Target, DUF2158 domain-containing protein from Pseudomonadaceae: MHRFVEEKMAKVAPVPCDFILGDTVTVTNGYAVEIQGKKILGFVREIDPEFRPEAFIYLDWDCYWFPVSADKLKLEGRDLTI
Starting antibody Fv, heavy chain H: and light chain L:, each numbered sequentially: VH: QVQLQESGPGLVKPSETLSLTCTVSGGSVSDDDYLWGWIRQPPGKGLEWIGSIFDGEPTAYNPSLKSRVTISVDTSKNQFSLKMNSMTAADTAVYYCARRDGDIDGRKIPPYVPFFDYWGQGTLVTVSS VL: QSALTQPPSVSGAPGQRVAISCTGSSANIGDGNYVHWYQQLPRTAPKLLIYGNKRRPSGVPDRFSGSQSGTSASLVITGLQPEDEADYFCQSDDYGNFSLVFGTGTKVTVL

Backbone model:
Amino acid sequence: MHRFVEEKMAKVAPVPCDFILGDTVTVTNGYAVEIQGKKILGFVREIDPEFRPEAFIYLDWDCYWFPVSADKLKLEGRDLTI
Amino acid sequence: QVQLQESGPGLVKPSETLSLTCTVSGGSVSDDDYLWGWIRQPPGKGLEWIGSIFDGEPTAYNPSLKSRVTISVDTSKNQFSLKMNSMTAADTAVYYCARRDGDIDGRKIPPYVPFFDYWGQGTLVTVSS
Amino acid sequence: QSALTQPPSVSGAPGQRVAISCTGSSANIGDGNYVHWYQQLPRTAPKLLIYGNKRRPSGVPDRFSGSQSGTSASLVITGLQPEDEADYFCQSDDYGNFSLVFGTGTKVTVL
């Protein structure tokens, strides 16, 4: 996981996005199950218009190398402390 | 140019561990952004994905096999391997190793898109008492 | 593990058009995951035919085309040739199981 985060993820979304690094979200998976308490680990570095351009957000779930789209997420919490 | 060759035993006894090795030639198992996988096909049946490893780190396994499967890379021998414990007759199949390049025809493929553009010839593994 | 559903067989005469369906669910194809297609000639390893729903790798004739809509995908072969007689498998991601899944396979027979 650490190597993938360092080598493949960006800290800032490649397109306008309401979510930021470190947000806690609820994700709805392909079985319509809501999974709470997931952290945004990062974003894809570049949007590929040919390969799921809407799916650009990485989460700290078991399949951390599969990005999801923002419409699968609801914000649970954001740490505004600097 | 890139070729994949499976090697290992063709016959395994029930409850024993299968060990297969895929030897890569015309390329490197350590090349960046490559996906490596094992797939099997019981005689006369369809394809079943066993597991994949990306860049030697992110590993995904078929949930029905996960408890008894390990995929690993040996960069010094330019190989990747499959270990499957507790073999049964239901595991009799042709076993393929396969690869996805990081780039196909000049198009960079994102790391999370799992498909296979190069396949080995396959090796039959029979599980027999 | 769920499989993607394909018809067991389709047939056509040389020069005709055949289509192979690949039906999944909201967890895979319906979740915007891409579909890939493989051709398997008798007693050979599978060969990548289509990737990313519709892309043909170099060396694949343009009579092969792919598409995706809803929870399903389709492979179309136009100008059917005798050498197209093979098994065809679709493949997609399965995010709900953190895995990937193959279709049940379709045998194409050239009459």

Every structure and every verdict on binding here comes from computation, not from an experiment.

### Trial 1: L:Asp31 to Tyr

In CDR-L1, L:Asp31 becomes Tyr, and the substitution is predicted to weaken binding. The starting design remains the parent sequence. L:Asp31 forms a salt bridge with target Lys72. The replacement Tyr has no reliably modelled position, so its own contacts can't be read. A likely reason for the drop is the lost charge pairing, since Tyr is neutral and can't replace it.

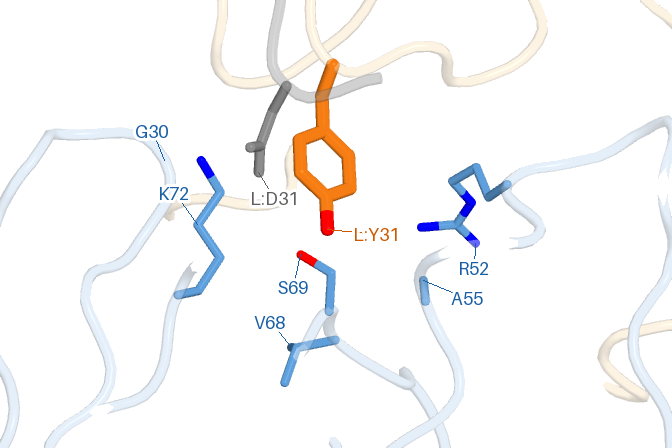
Close-up of L:Asp31 to Tyr, with the old side chain in gray, the new one in orange and target residues including Arg52 and Lys72 in blue. The close-ups each come from a single predicted structure, whose polar contacts are dashed; the text follows the consensus of the predictions, so the two can differ.

### Trial 2: H:Tyr34 to Ser

H:Tyr34, in CDR-H1, is exchanged for Ser. Computed binding goes up, and the Ser version becomes the parent sequence. Neither side chain has a steady contact with the target, so any benefit must be indirect. Elsewhere, H:Tyr112 now rests against target Arg52, and H:Asp32 is no longer close to the like-charged target Glu7, while H:Ile109 loses its contact with target Phe51. These mixed shifts don't settle why the smaller residue does better.

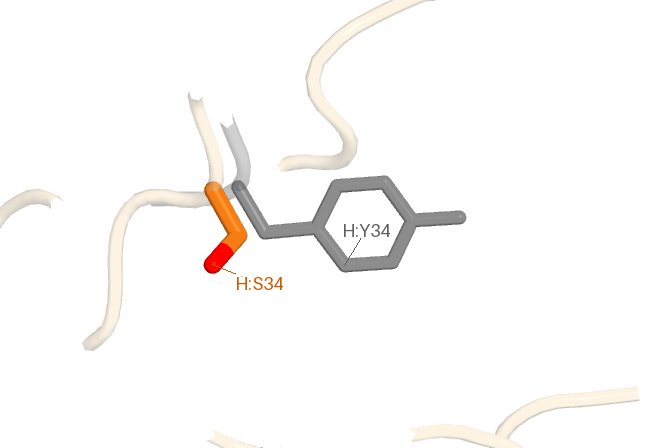
Close-up of H:Tyr34 to Ser, where no target residue is near enough to be drawn.

### Trial 3: H:Phe54 to Val

This trial puts Val in place of H:Phe54 in CDR-H2. The substitution is predicted to weaken binding by a wide margin, and the parent sequence keeps its Phe. H:Phe54 lies against target Phe4, whereas Val leaves that residue and touches target Trp65 instead. Nearby, H:Asp55 gives up its salt bridge with target Lys8, though it picks up contacts with target Phe4. The loss of an aromatic side chain against Phe4 probably contributes.

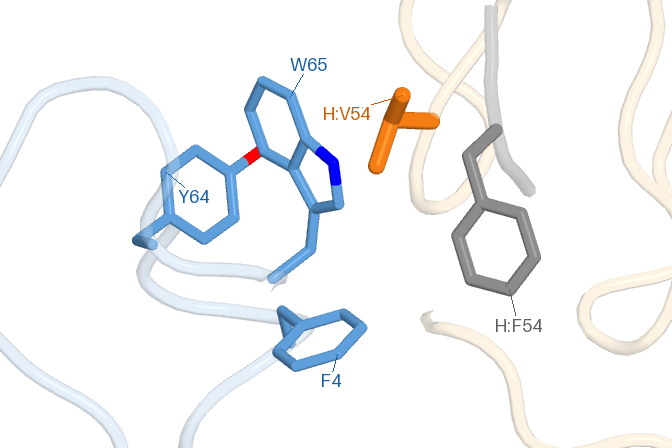
Close-up of H:Phe54 to Val, with target residues Phe4, Tyr64 and Trp65.

### Trial 4: H:Ala60 to Pro

H:Ala60, also in CDR-H2, changes to Pro. Binding is predicted to stay about the same, so the parent sequence is unchanged. Ala touches target Trp65; Pro keeps that contact and adds target Asp62. The slightly larger nonpolar surface appears to bring little, perhaps because this position contributes only modestly.

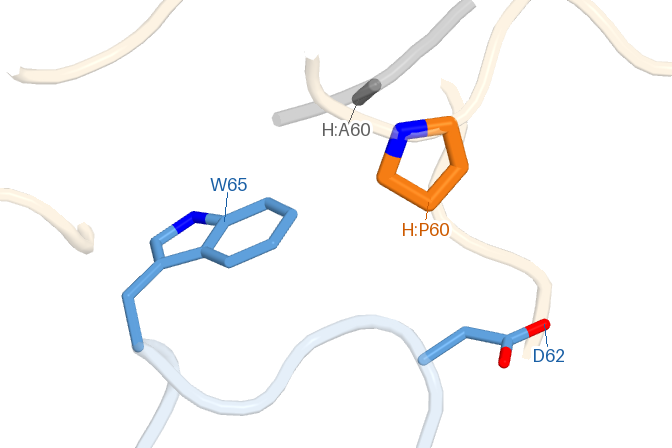
Close-up of H:Ala60 to Pro, with target residues Asp62 and Trp65.

### Trial 5: H:Tyr112 to Trp

In CDR-H3, H:Tyr112 gives way to Trp. The substitution is predicted to strengthen binding and joins H:Ser34 in the parent sequence. Tyr sits against target Phe51, Arg52, Phe66 and Pro67, and its side chain hydrogen-bonds to the backbone of Phe51. Trp keeps that hydrogen bond and its contacts with Arg52, Phe66 and Pro67, trading the packing on Phe51 for contact with target Val44. A larger aromatic surface may suit this mostly nonpolar patch.

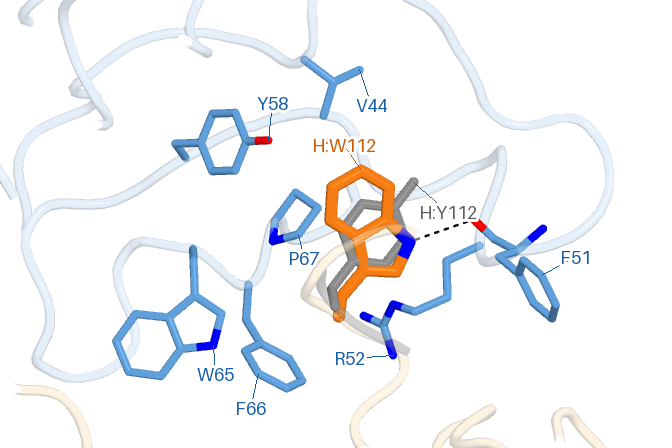
Close-up of H:Tyr112 to Trp, with target residues including Val44, Arg52, Phe66 and Pro67.

### Trial 6: H:Phe54 to Thr

H:Phe54 is replaced again, now by Thr. Computed binding goes down, and Phe stays in the parent sequence. Phe lies against target Phe4; Thr loses that contact and has only a marginal one with target Trp65. Thr is smaller, more polar and not aromatic, so it probably makes a poor partner for Phe4. As with Val, the contact with Phe4 disappears.

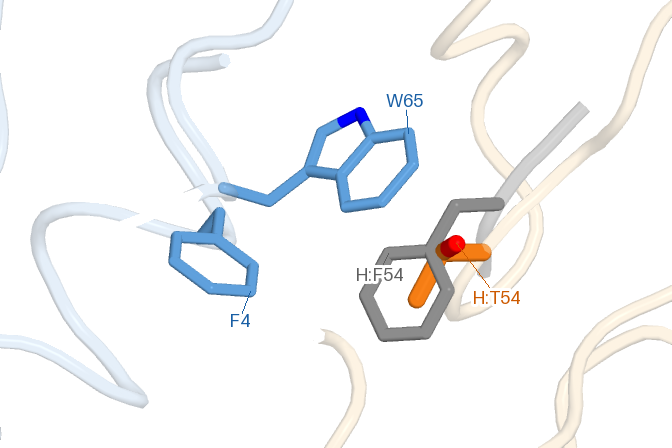
Close-up of H:Phe54 to Thr, with target residues Phe4 and Trp65.

### Trial 7: H:Trp112 to Glu

The Trp now at H:112 becomes Glu. This substitution is predicted to diminish binding greatly, and the parent sequence retains Trp. Glu still touches target Phe66 and Pro67, but contacts with target Val44 and Arg52 disappear, along with the side-chain hydrogen bond to the backbone of Phe51. No salt bridge to Arg52 appears in compensation. A charged, non-aromatic side chain likely can't replace Trp's broad nonpolar surface.

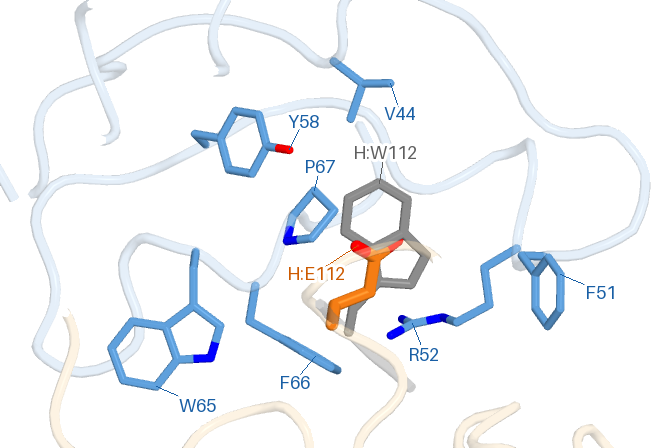
Close-up of H:Trp112 to Glu, with target residues including Val44, Phe51, Arg52 and Phe66.

### Trial 8: L:Gly52 to Asp

L:Gly52, in CDR-L2, is swapped for Asp. Computed binding goes down steeply, leaving the parent sequence as it was. Gly makes only slight contact with target Phe51, and Asp has no steady contact at all. The larger changes lie elsewhere: H:Arg107 loses its salt bridge with target Asp48, and H:Trp112 loses its hydrogen bond to the backbone of Phe51. One possible reason is that any side chain here disturbs a closely fitted region.

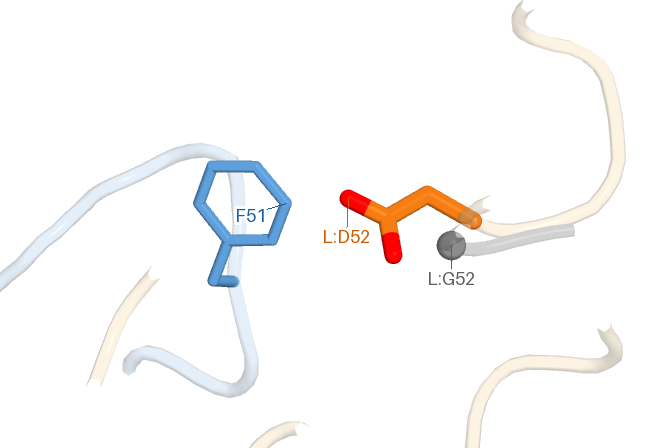
Close-up of L:Gly52 to Asp, with target residue Phe51.

### Trial 9: H:Pro110 to Lys

H:Pro110 sits in CDR-H3, and here it turns into Lys. The substitution is predicted to weaken binding severely; Pro remains in the parent sequence. Pro touches target Asp48 and Phe51. Lys keeps contact with Asp48 but not with Phe51, and no salt bridge to Asp48 is seen despite the opposite charges. H:Trp112 also loses its hydrogen bond to the Phe51 backbone. The missing nonpolar contact with Phe51 is a plausible cause.

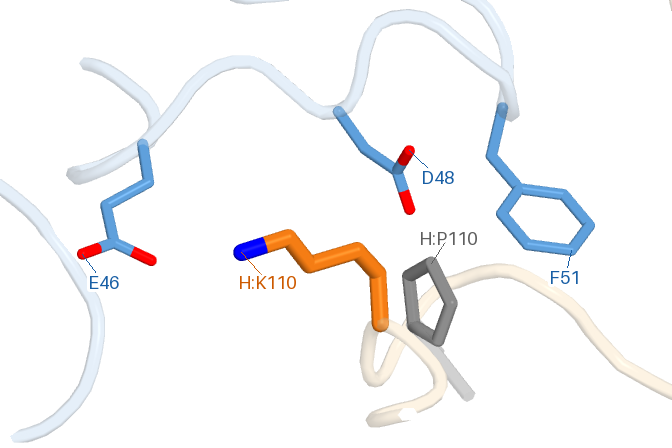
Close-up of H:Pro110 to Lys, with target residues Glu46, Asp48 and Phe51.

### Trial 10: L:Gly52 to Asn

Asn now takes the place of L:Gly52. Binding is predicted to fall a long way, and the parent sequence keeps Gly. Unlike Asp, Asn does rest against target Phe51, yet the extra contact doesn't rescue the design. H:Arg107 again loses its salt bridge with target Asp48, and L:Asp94 no longer packs against target Tyr31. Since Asn is neutral, negative charge alone can't explain both results; added size is the simpler suspicion.

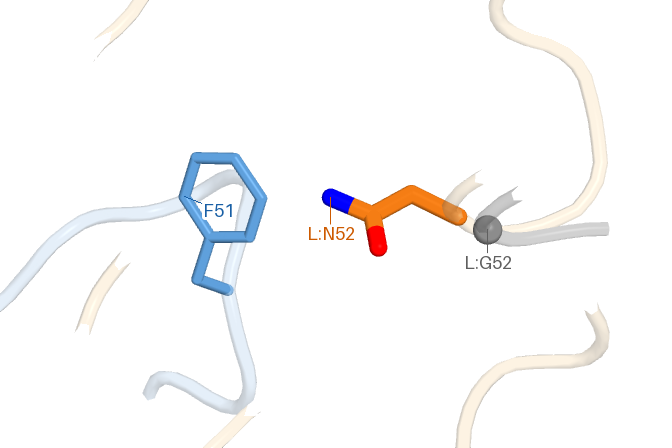
Close-up of L:Gly52 to Asn, with target residue Phe51.

### Trial 11: H:Ala60 to Ile

Ile replaces H:Ala60. Computed binding stays roughly level, so Ala is kept in the parent sequence. Ala only grazes target Cys63 and Trp65, while Ile makes fuller contact with both. As with Pro, more nonpolar contact brings no clear predicted gain, which suggests that this site tolerates bulk without rewarding it.

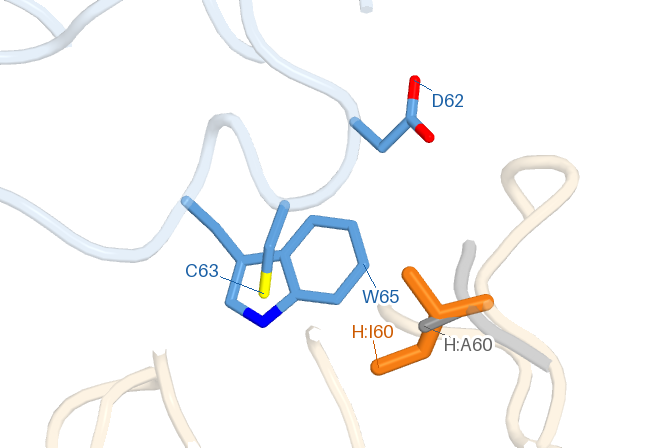
Close-up of H:Ala60 to Ile, with target residues Asp62, Cys63 and Trp65.

### Trial 12: H:Pro110 to Leu

This time H:Pro110 becomes Leu. The substitution is predicted to diminish binding heavily, and the parent sequence still carries Pro. Leu makes only faint contact with target Glu46 and Asp48 and, like Lys, loses Phe51. H:Arg107 gives up a salt bridge with target Glu50, and H:Trp112 loses both its hydrogen bond to the Phe51 backbone and its contact with target Arg52. Leu is nonpolar, so polarity alone can't account for the failures here; lost contact with Phe51 fits both variants.

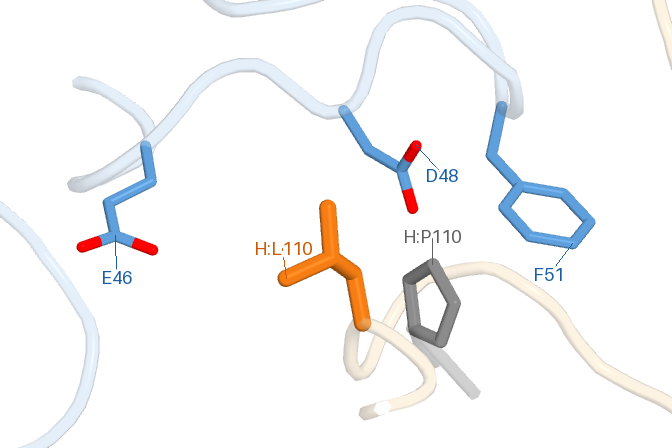
Close-up of H:Pro110 to Leu, with target residues Glu46, Asp48 and Phe51.

### Trial 13: L:Asp93 to Ile

In CDR-L3, L:Asp93 is changed to Ile. Predicted binding barely moves, and Asp stays in the parent sequence. Asp only brushes target Phe66, whereas Ile lies firmly against it, as expected for a nonpolar side chain. L:Phe98 meanwhile loses contact with target Asp62, which may offset the gain.

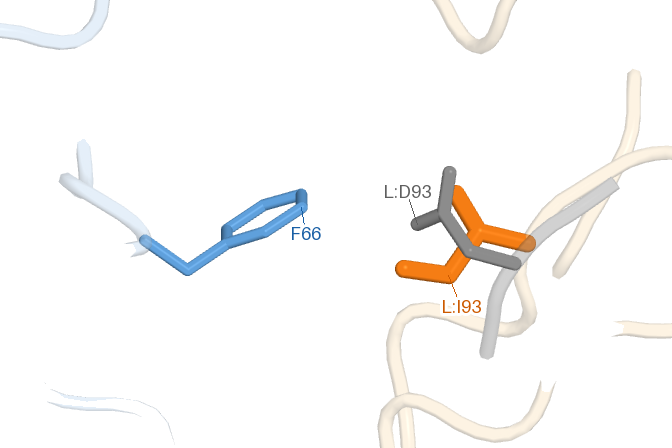
Close-up of L:Asp93 to Ile, with target residue Phe66.

### Trial 14: H:Val113 to Ala

H:Val113, in CDR-H3, shrinks to Ala. Computed binding goes down by a large amount, so the parent sequence retains Val. Val touches target Phe51; Ala has no steady contact. H:Trp112 gains packing against Phe51 but loses target Val44 and its hydrogen bond to the Phe51 backbone. Ala is probably too small to fill the space beside Phe51.

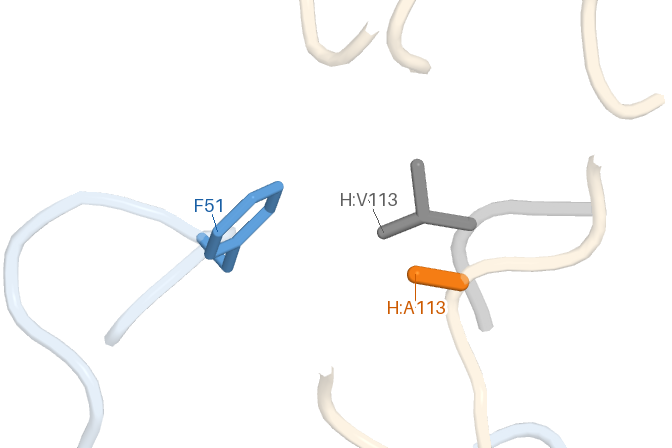
Close-up of H:Val113 to Ala, with target residue Phe51.

### Trial 15: L:Tyr34 to Glu

L:Tyr34, in CDR-L1, is replaced by Glu. Binding is predicted to hold about steady, and the parent sequence doesn't change. The Tyr side chain hydrogen-bonds to the backbone of target Glu50 and Arg52 and rests against Phe51 and Arg52. Glu loses those hydrogen bonds, keeps the packing and forms a salt bridge with Arg52. The surviving packing may matter more than the hydrogen bonds.

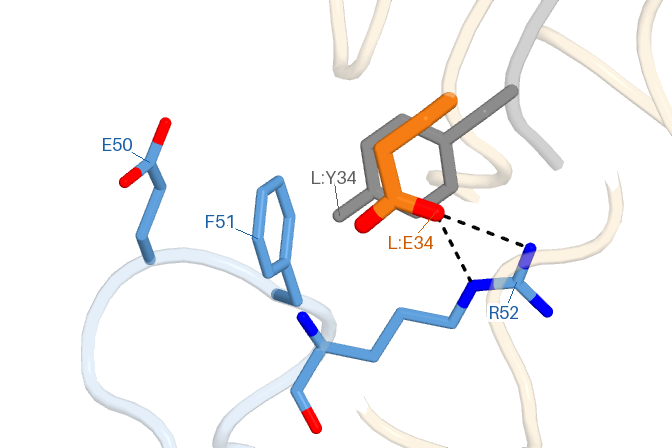
Close-up of L:Tyr34 to Glu, with target residues Glu50, Phe51 and Arg52.

### Trial 16: L:Tyr34 to Phe

Phe is placed at L:Tyr34. The model predicts no real change in binding, and Tyr stays in the parent sequence. Without the hydroxyl, both hydrogen bonds to the target backbone vanish, but contact with target Phe51 and Arg52 persists. This again suggests that packing carries more of the predicted contribution here.

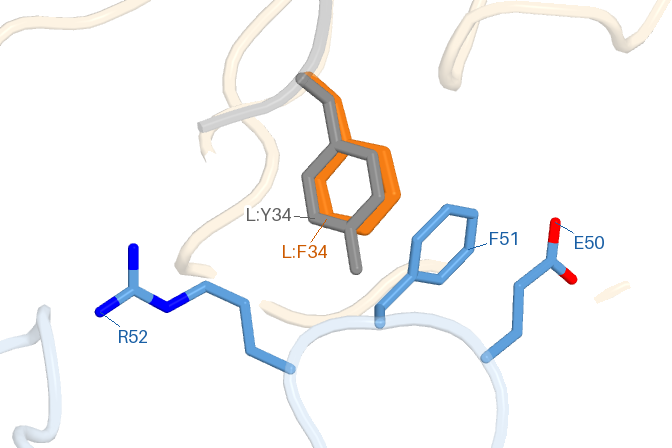
Close-up of L:Tyr34 to Phe, with target residues Glu50, Phe51 and Arg52.

### Trial 17: L:Asn97 to Asp

L:Asn97, in CDR-L3, becomes Asp. The substitution is predicted to boost binding, and it enters the parent sequence. Asn both packs against target Tyr31 and hydrogen-bonds to it; Asp keeps only the packing. That local loss doesn't explain the improvement. Nearby, L:Tyr95 gains contact with target Arg52 and a side-chain hydrogen bond to the backbone of target Pro67, which may help, although L:Asp31 loses its salt bridge with target Lys72.

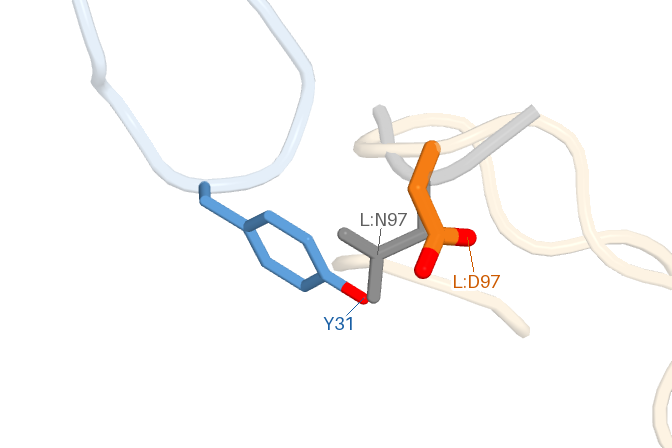
Close-up of L:Asn97 to Asp, with target residue Tyr31.

### The best design overall

The best design carries H:Ser34, H:Trp112 and L:Asp97, and its predicted binding is far stronger than the starting design's.

Overall best sequence: VH: QVQLQESGPGLVKPSETLSLTCTVSGGSVSDDDSLWGWIRQPPGKGLEWIGSIFDGEPTAYNPSLKSRVTISVDTSKNQFSLKMNSMTAADTAVYYCARRDGDIDGRKIPPWVPFFDYWGQGTLVTVSS VL: QSALTQPPSVSGAPGQRVAISCTGSSANIGDGNYVHWYQQLPRTAPKLLIYGNKRRPSGVPDRFSGSQSGTSASLVITGLQPEDEADYFCQSDDYGDFSLVFGTGTKVTVL

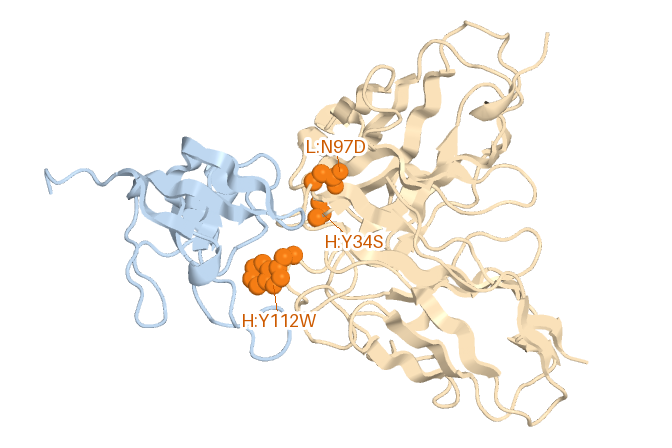
The whole final complex, with the target in pale blue, the binder in pale orange and the side chains that differ from the start as orange spheres.

### What this target wants from a binder

The predictions favor a heavy-chain core built around target Phe51. H:Trp112 wants a large aromatic side chain: Trp does better than Tyr, and Glu does far worse. H:Pro110 and H:Val113 are best left alone, since every replacement tried loses contact with Phe51. H:Phe54 should stay aromatic to meet target Phe4; Val and Thr both fall short.

On the light chain, L:Gly52 should remain Gly, as even a modest side chain is costly in the model. L:Tyr34 is more forgiving, provided the replacement still packs against Phe51 and Arg52. L:Asp97 is favored over Asn, for reasons the contacts only partly suggest. Keeping L:Asp31 rather than Tyr is also favored, but its salt bridge with Lys72 is absent from the best design, so that contact's value is uncertain.

H:Ser34 helps without touching the target, a reminder that supporting positions can matter. H:Ala60 and L:Asp93 offer little: added nonpolar contact there leaves predicted binding about level. The main things to avoid are small or charged replacements in the aromatic core, and the assumption that another contact always means a better binder.